# Nanobody edits against a HicB-like antitoxin

The target is a HicB-like antitoxin domain-containing protein from Rhodospirillales: MHCTYPAVIETDDEGGFSAYFPDLPGCAAAGETVEACYADAGPALALHLRGMIADGEPLPPATTLHAVTPDPDVRVAAVLLVSADVSGKRTRINVTMDSAVLAAIDAVTTNRSAFLADAAMEALKRRSSA

The starting binder is a nanobody (VHH): DVQLVESGGGLVQAGGSLRVSCAASGRTFSTFTMGWFRQAPGKEREFVAAINVHDGTTYYADSVKGRFTISRDSAKNTVYLQMNSLKPEDTAVYYCAAITYYQYKLSDNEDDYNYWGQGTQVTVSS

Residues are numbered sequentially along each chain, with no antibody numbering scheme. All structures and binding outcomes here come from computation, and none has been measured.

In the starting model, the binder's CDR1 loop lays Phe29 and Phe32 against a target strand, Ala28 to Gly31, while its Arg27 forms a salt bridge with target Glu32. CDR2 meets the same strand through His54. CDR3 places Tyr102, Tyr104 and Lys105 along a target helix bearing His48, Gly51, Met52 and Asp55. Each mutant is compared with the working design, the best so far, and its edits carry forward only if it takes over that role.

## CDR1 and CDR2 around the target's strands

What happens when the binder receives Phe29→Tyr in CDR1 and Asn52→Phe in CDR2? The pair is computed to be favorable, and this mutant becomes the working design. Tyr29 keeps target Gly16 and Gly31 but trades Gly15 and Glu32 for Phe17 and Ala30. Phe52 rests on target Gly26, which asparagine only grazed. Elsewhere, binder Tyr104 gains a hydrogen bond to target Glu57, and binder His54 loosens from target Ala28. Glycines leave backbone exposed for a flat ring to cover, which may suit both edits, though their effects cannot be separated.

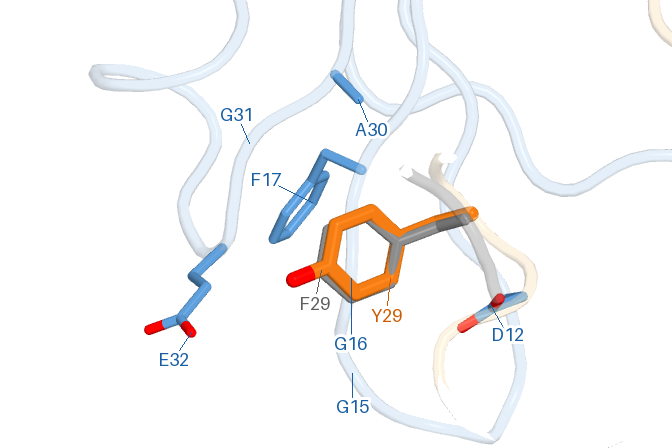
Phe29→Tyr near target Gly16, Phe17, Ala30 and Gly31, with the old side chain gray, the new one orange and target residues blue. Here and below, any dashes link polar atoms that lie close in one sampled model; only those that persist from model to model count as bonds in the text.

How do Tyr29→Ser and Phe32→Trp fare together in CDR1? They come out far behind in the prediction. The mutant cannot be placed reliably on the target, so its contacts are unknown. Serine removes the ring covering target Gly16 and Gly31, while tryptophan enlarges the one on target Ala28 to Ala30. Lost packing, crowding or both could be responsible.

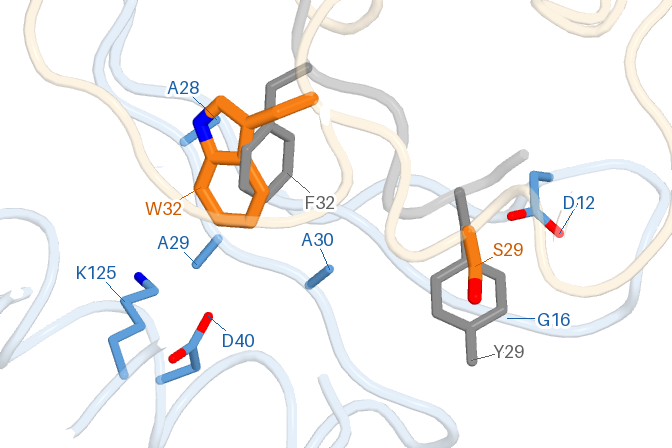
Tyr29→Ser and Phe32→Trp, with target Gly16 and Ala28 to Ala30.

What about Phe52→Met alone? The calculation strongly disfavors it and settles on no dependable binding mode. Methionine is also hydrophobic, so the patch at target Gly26 seems to reward the rigid, flat face of a ring over a flexible chain.

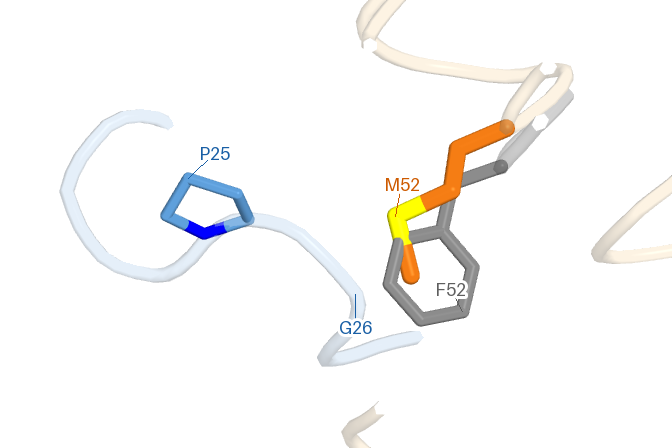
Phe52→Met beside target Pro25 and Gly26.

What does Tyr29→Val do by itself? It is far inferior by the score, and its placement is uncertain. Short, branched valine probably cannot span the surface tyrosine covers, from target Gly16 and Phe17 across to Ala30 and Gly31.

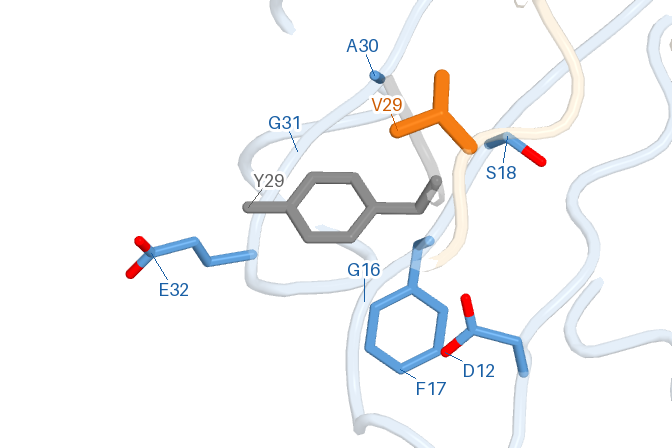
Tyr29→Val laid onto the earlier design's pose, near target Gly16, Phe17, Ala30 and Gly31.

Where does Asp55→Asn in the binder's CDR2 leave the design? It comes out behind in the prediction, without a trustworthy pose. The aspartate lies against target Pro25 and hydrogen-bonds to the backbone of Gly26. Asparagine has nearly the same shape but no charge, which suggests that the carboxylate matters, perhaps as the stronger hydrogen-bond acceptor.

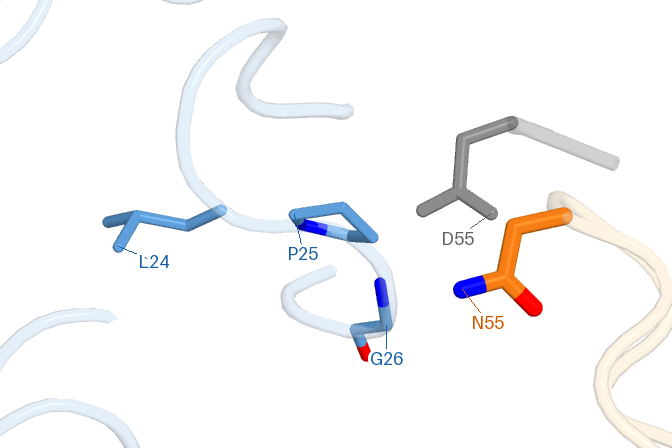
Binder Asp55→Asn beside target Leu24, Pro25 and Gly26.

What follows from Tyr29→Arg with Phe32→Tyr? The combination is computed to be unfavorable, and the model is too uncertain to show new contacts. A flexible, charged chain replaces the ring at position 29, and a hydroxyl joins the ring that lay on target Ala28 to Ala30. Either could be a poor match for these small, uncharged residues.

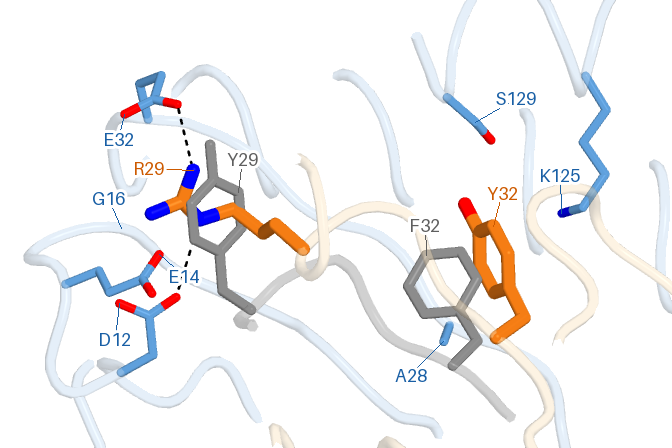
Tyr29→Arg and Phe32→Tyr, with target Asp12, Gly16, Ala28 and Glu32.

## The helix face and the neighboring sheet

How does CDR3 respond to Tyr102→Pro and Tyr104→Trp? The mutant is heavily disfavored by the calculation, with no reliable placement. Tyr102 packs against target Cys27, Leu47, His48 and Lys125 and hydrogen-bonds to His48. Tyr104 covers target His48, Gly51 and Met52, hydrogen-bonding to the Met52 backbone, Asp55 and Glu57. Both hydroxyls disappear, and proline also constrains the loop, so several causes are plausible.

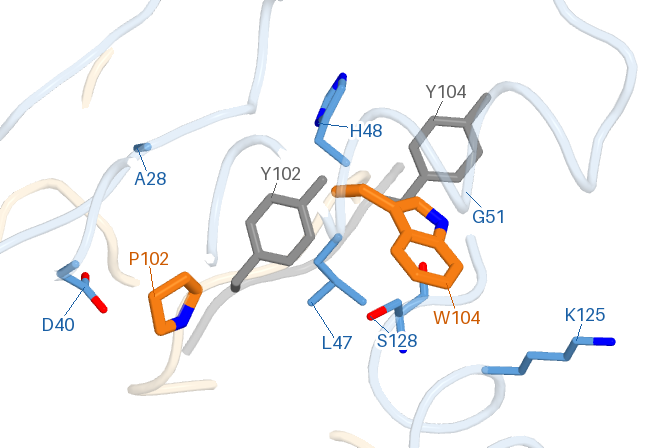
Tyr102→Pro and Tyr104→Trp, with target Leu47, His48 and Gly51.

What comes of Tyr29→Phe together with Thr57→Val in CDR2? This mutant falls far behind in the prediction, and its pose is unresolved. Each edit takes away a hydroxyl. Yet the starting design had Phe29, and Thr57 only brushes target Pro25, so the known contacts do not explain so large a drop.

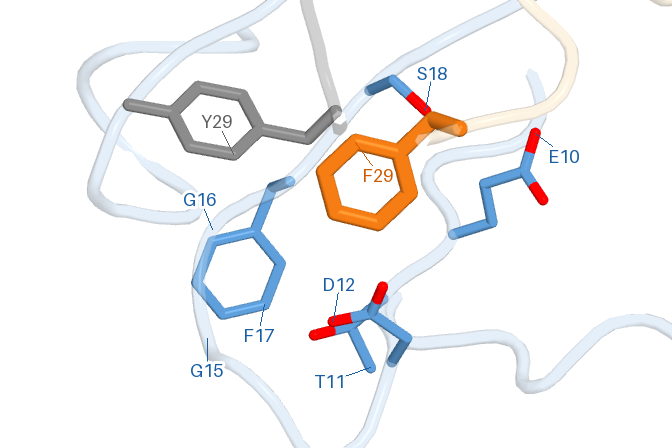
Tyr29→Phe near target Asp12, Gly15, Gly16 and Phe17.

What is the effect of Tyr104→Phe alone? It is inferior by the score. The ring leaves the target helix and only skims target Gly26, while binder Asp55 loses its hydrogen bond to that glycine. Phenylalanine cannot make tyrosine's side-chain hydrogen bonds, so polar contacts near target Asp55 and Glu57 probably help hold CDR3 in place.

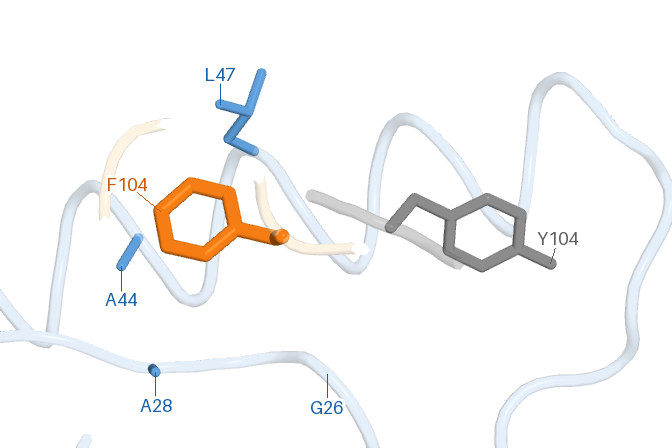
Tyr104→Phe with the old binder laid onto the new pose, near target Gly26, Ala28, Ala44 and Leu47.

What do Ser30→Arg in CDR1 and His54→Met in CDR2 produce? They come out far ahead in the prediction, and both enter the working design. The old side chains made only glancing contact. Now Arg30 packs against target Ala30 and Ser129, and Met54 lies across target Glu10, Ser18 and Tyr20. Binder Tyr29 adds a backbone hydrogen bond to target Ser18 and packing on Glu32, although binder Tyr104 loses its bond to target Glu57. Longer side chains appear to close gaps at the interface, but neither edit can be credited alone.

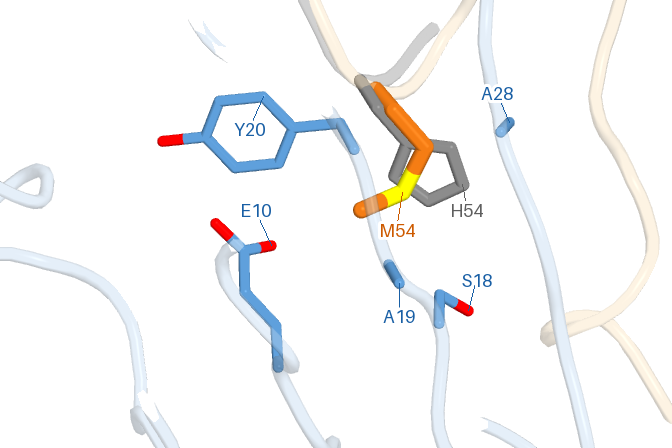
His54→Met over target Glu10, Ser18, Tyr20 and Ala28.

How do Tyr101→Glu and Tyr104→Lys compare with this working design? They are computed to be highly unfavorable, and no convincing pose emerges. Tyr101 has only a marginal contact with target Arg126, whereas Tyr104 packs on the helix and hydrogen-bonds to target Met52 and Asp55. Lysine might seem suited to that acidic neighborhood, but it lacks tyrosine's flat face. The new glutamate could equally be at fault.

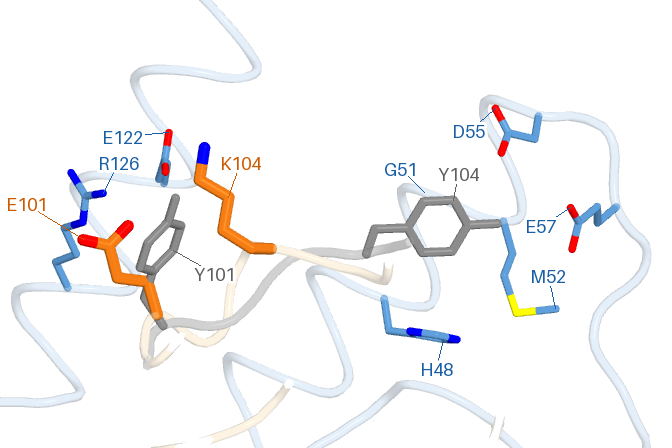
Tyr101→Glu and Tyr104→Lys laid onto the earlier design's pose, with target His48, Asp55, Glu57 and Arg126.

## The edges of the sheet

What changes with Arg27→Asn and Met54→Leu? The calculation rates the mutant about level, so the working design stays. Asn27 gives up the salt bridge to target Glu32, and binder Tyr29 also slips off that residue. Leu54 keeps target Ser18 and Tyr20 but not Glu10, while binder Tyr101 picks up target Ser128. Unless the effects cancel, the salt bridge seems dispensable and leucine an adequate substitute.

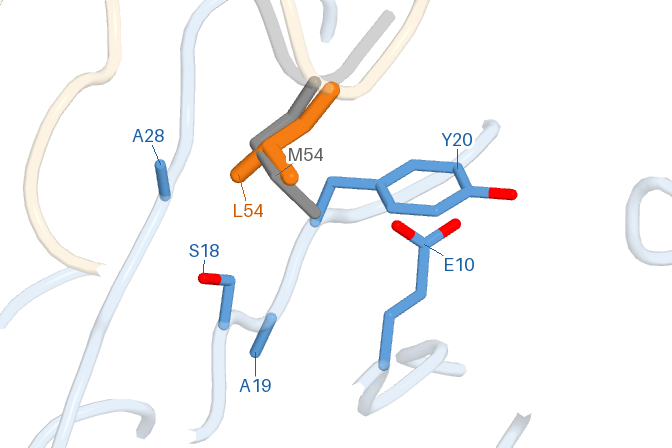
Met54→Leu over target Glu10, Ser18 and Tyr20.

What if CDR1 takes Gly26→Leu and Arg30→Leu? The result is much inferior by the score, with no secure placement. Binder Gly26 hardly reaches target Glu14, but glycine permits backbone shapes that leucine resists. Leu30 is also shorter than the arginine that meets target Ala30 and Ser129. A distorted loop or lost reach could account for the drop.

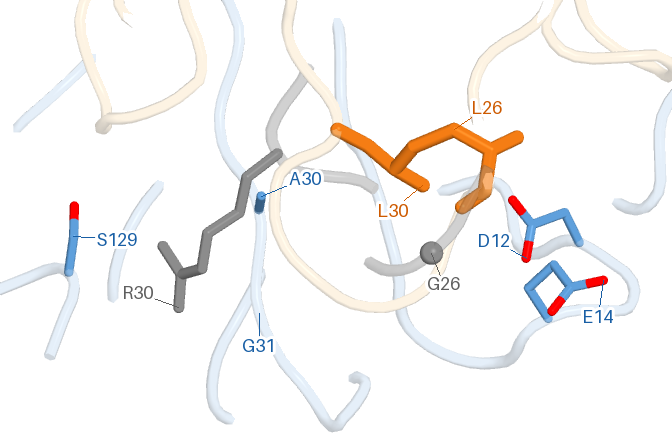
Gly26→Leu and Arg30→Leu laid onto the earlier design's pose, near target Glu14, Ala30 and Ser129.

How does Arg27→Ile perform alongside Phe52→Ile? The pair is strongly disfavored by the calculation, and its contacts cannot be read with confidence. It removes both the salt bridge to target Glu32 and the ring on target Gly26. Since the Asn27 mutant held level and Met52 alone fell far behind, the missing ring is the likelier cause.

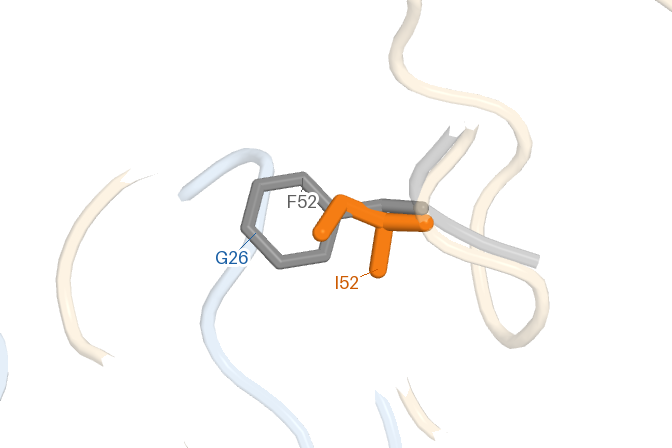
Phe52→Ile beside target Gly26.

## CDR3 and the end of the helix

What does Tyr104→Arg do on its own? It is favored by the calculation and joins the working design. Arginine preserves the packing on target His48, Gly51 and Met52, and exchanges tyrosine's hydrogen bonds for salt bridges with target Asp55 and Glu57. Elsewhere, framework Asn77 gains a hydrogen bond to target Asp12, and binder Tyr102 lets go of target Cys27. Arginine's flat, charged tip seems able both to cover the helix and to engage the acids. Lysine has no such flat group, though it appeared only with a second edit.

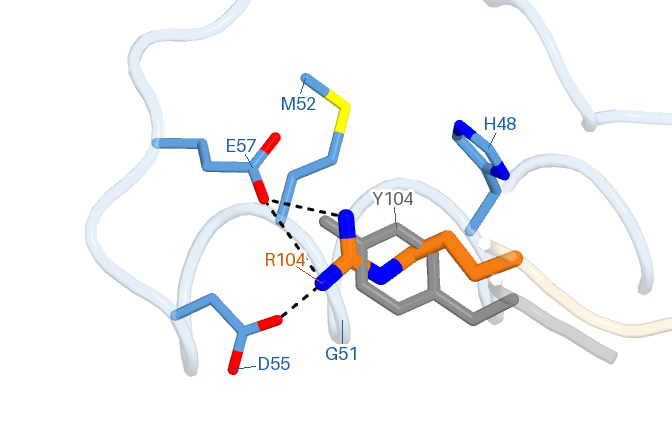
Tyr104→Arg with target His48, Gly51, Met52, Asp55 and Glu57.

What about Asp112→Glu and Asn114→Asp, further along CDR3? They are computed to be roughly neutral and are not kept. Neither position holds a lasting contact with the target before or after, which fits the lack of change.

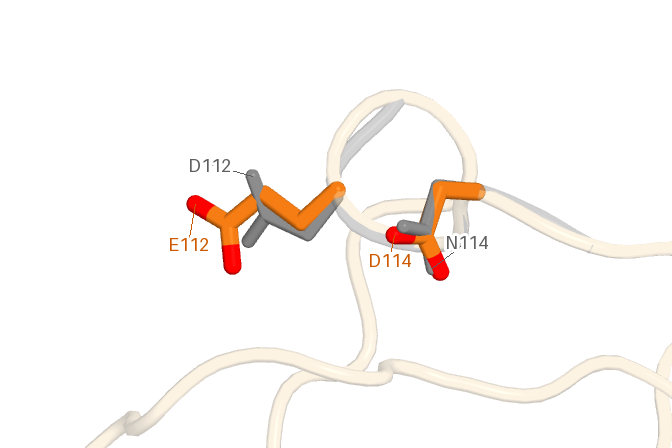
Asp112→Glu and Asn114→Asp with the old binder laid onto the new pose, and no target residue close enough to draw.

What results from Arg104→Tyr combined with Asn114→Asp? The mutant comes out behind in the prediction. Tyrosine covers the same helix residues and hydrogen-bonds to the target's Met52 backbone and Asp55, but the salt bridges are gone. Position 114 remains out of contact, so the loss most likely comes from position 104, in agreement with the single edit in the opposite direction.

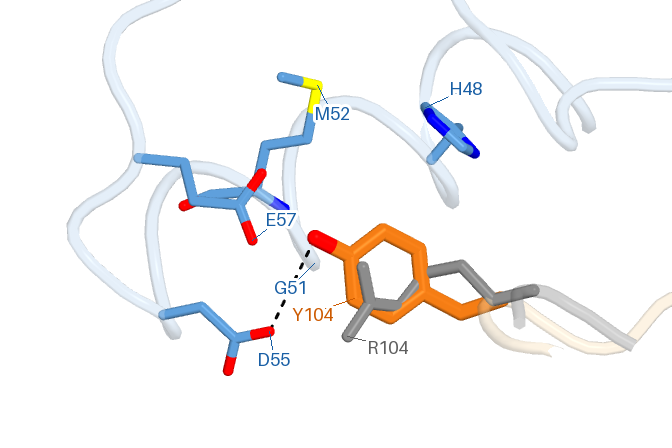
Arg104→Tyr with target His48, Gly51, Met52, Asp55 and Glu57.

## The assembled interface

The best design overall carries Phe29→Tyr, Ser30→Arg, Asn52→Phe, His54→Met and Tyr104→Arg. It comes out far ahead of the start in the prediction, with a confidently modelled interface.

Its sequence is: DVQLVESGGGLVQAGGSLRVSCAASGRTYRTFTMGWFRQAPGKEREFVAAIFVMDGTTYYADSVKGRFTISRDSAKNTVYLQMNSLKPEDTAVYYCAAITYYQRKLSDNEDDYNYWGQGTQVTVSS

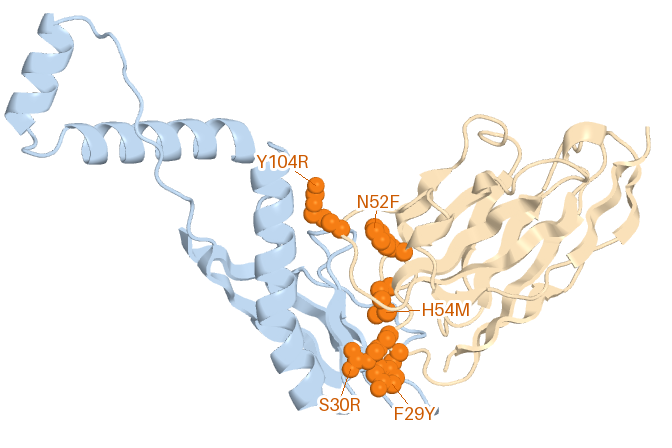
The whole final complex, with the target pale blue, the binder pale orange and the side chains that differ from the start as orange spheres.

On the target's sheet and adjoining loops, the predictions favor flat rings over small residues: binder Tyr29 on target Gly16 and Gly31, Phe32 on target Ala28 to Ala30, and Phe52 on target Gly26. They also favor a hydrophobic chain at binder position 54, methionine or perhaps leucine, across target Ser18 and Tyr20, and aspartate at 55 for the target's Gly26 backbone. Arg30 arrives in the large gain with Met54, but its own share is uncertain. Framework Lys76 and Asn77 add polar contacts with target Glu10 and Asp12, respectively.

On the helix, the favored arrangement is binder Tyr102 against target Leu47 and His48, with Arg104 and Lys105 pairing with target Asp55 and Glu57. Position 104 does best with a side chain that both packs and makes polar contacts, arginine ahead of tyrosine and tyrosine ahead of phenylalanine.

The predictions argue against small side chains at binder position 29, non-aromatic replacements for Phe52, neutralizing Asp55, and a purely nonpolar ring at 104. Paired edits also suggest caution at binder positions 26, 30, 32, 57, 101 and 102, while 27, 112 and 114 appear more forgiving.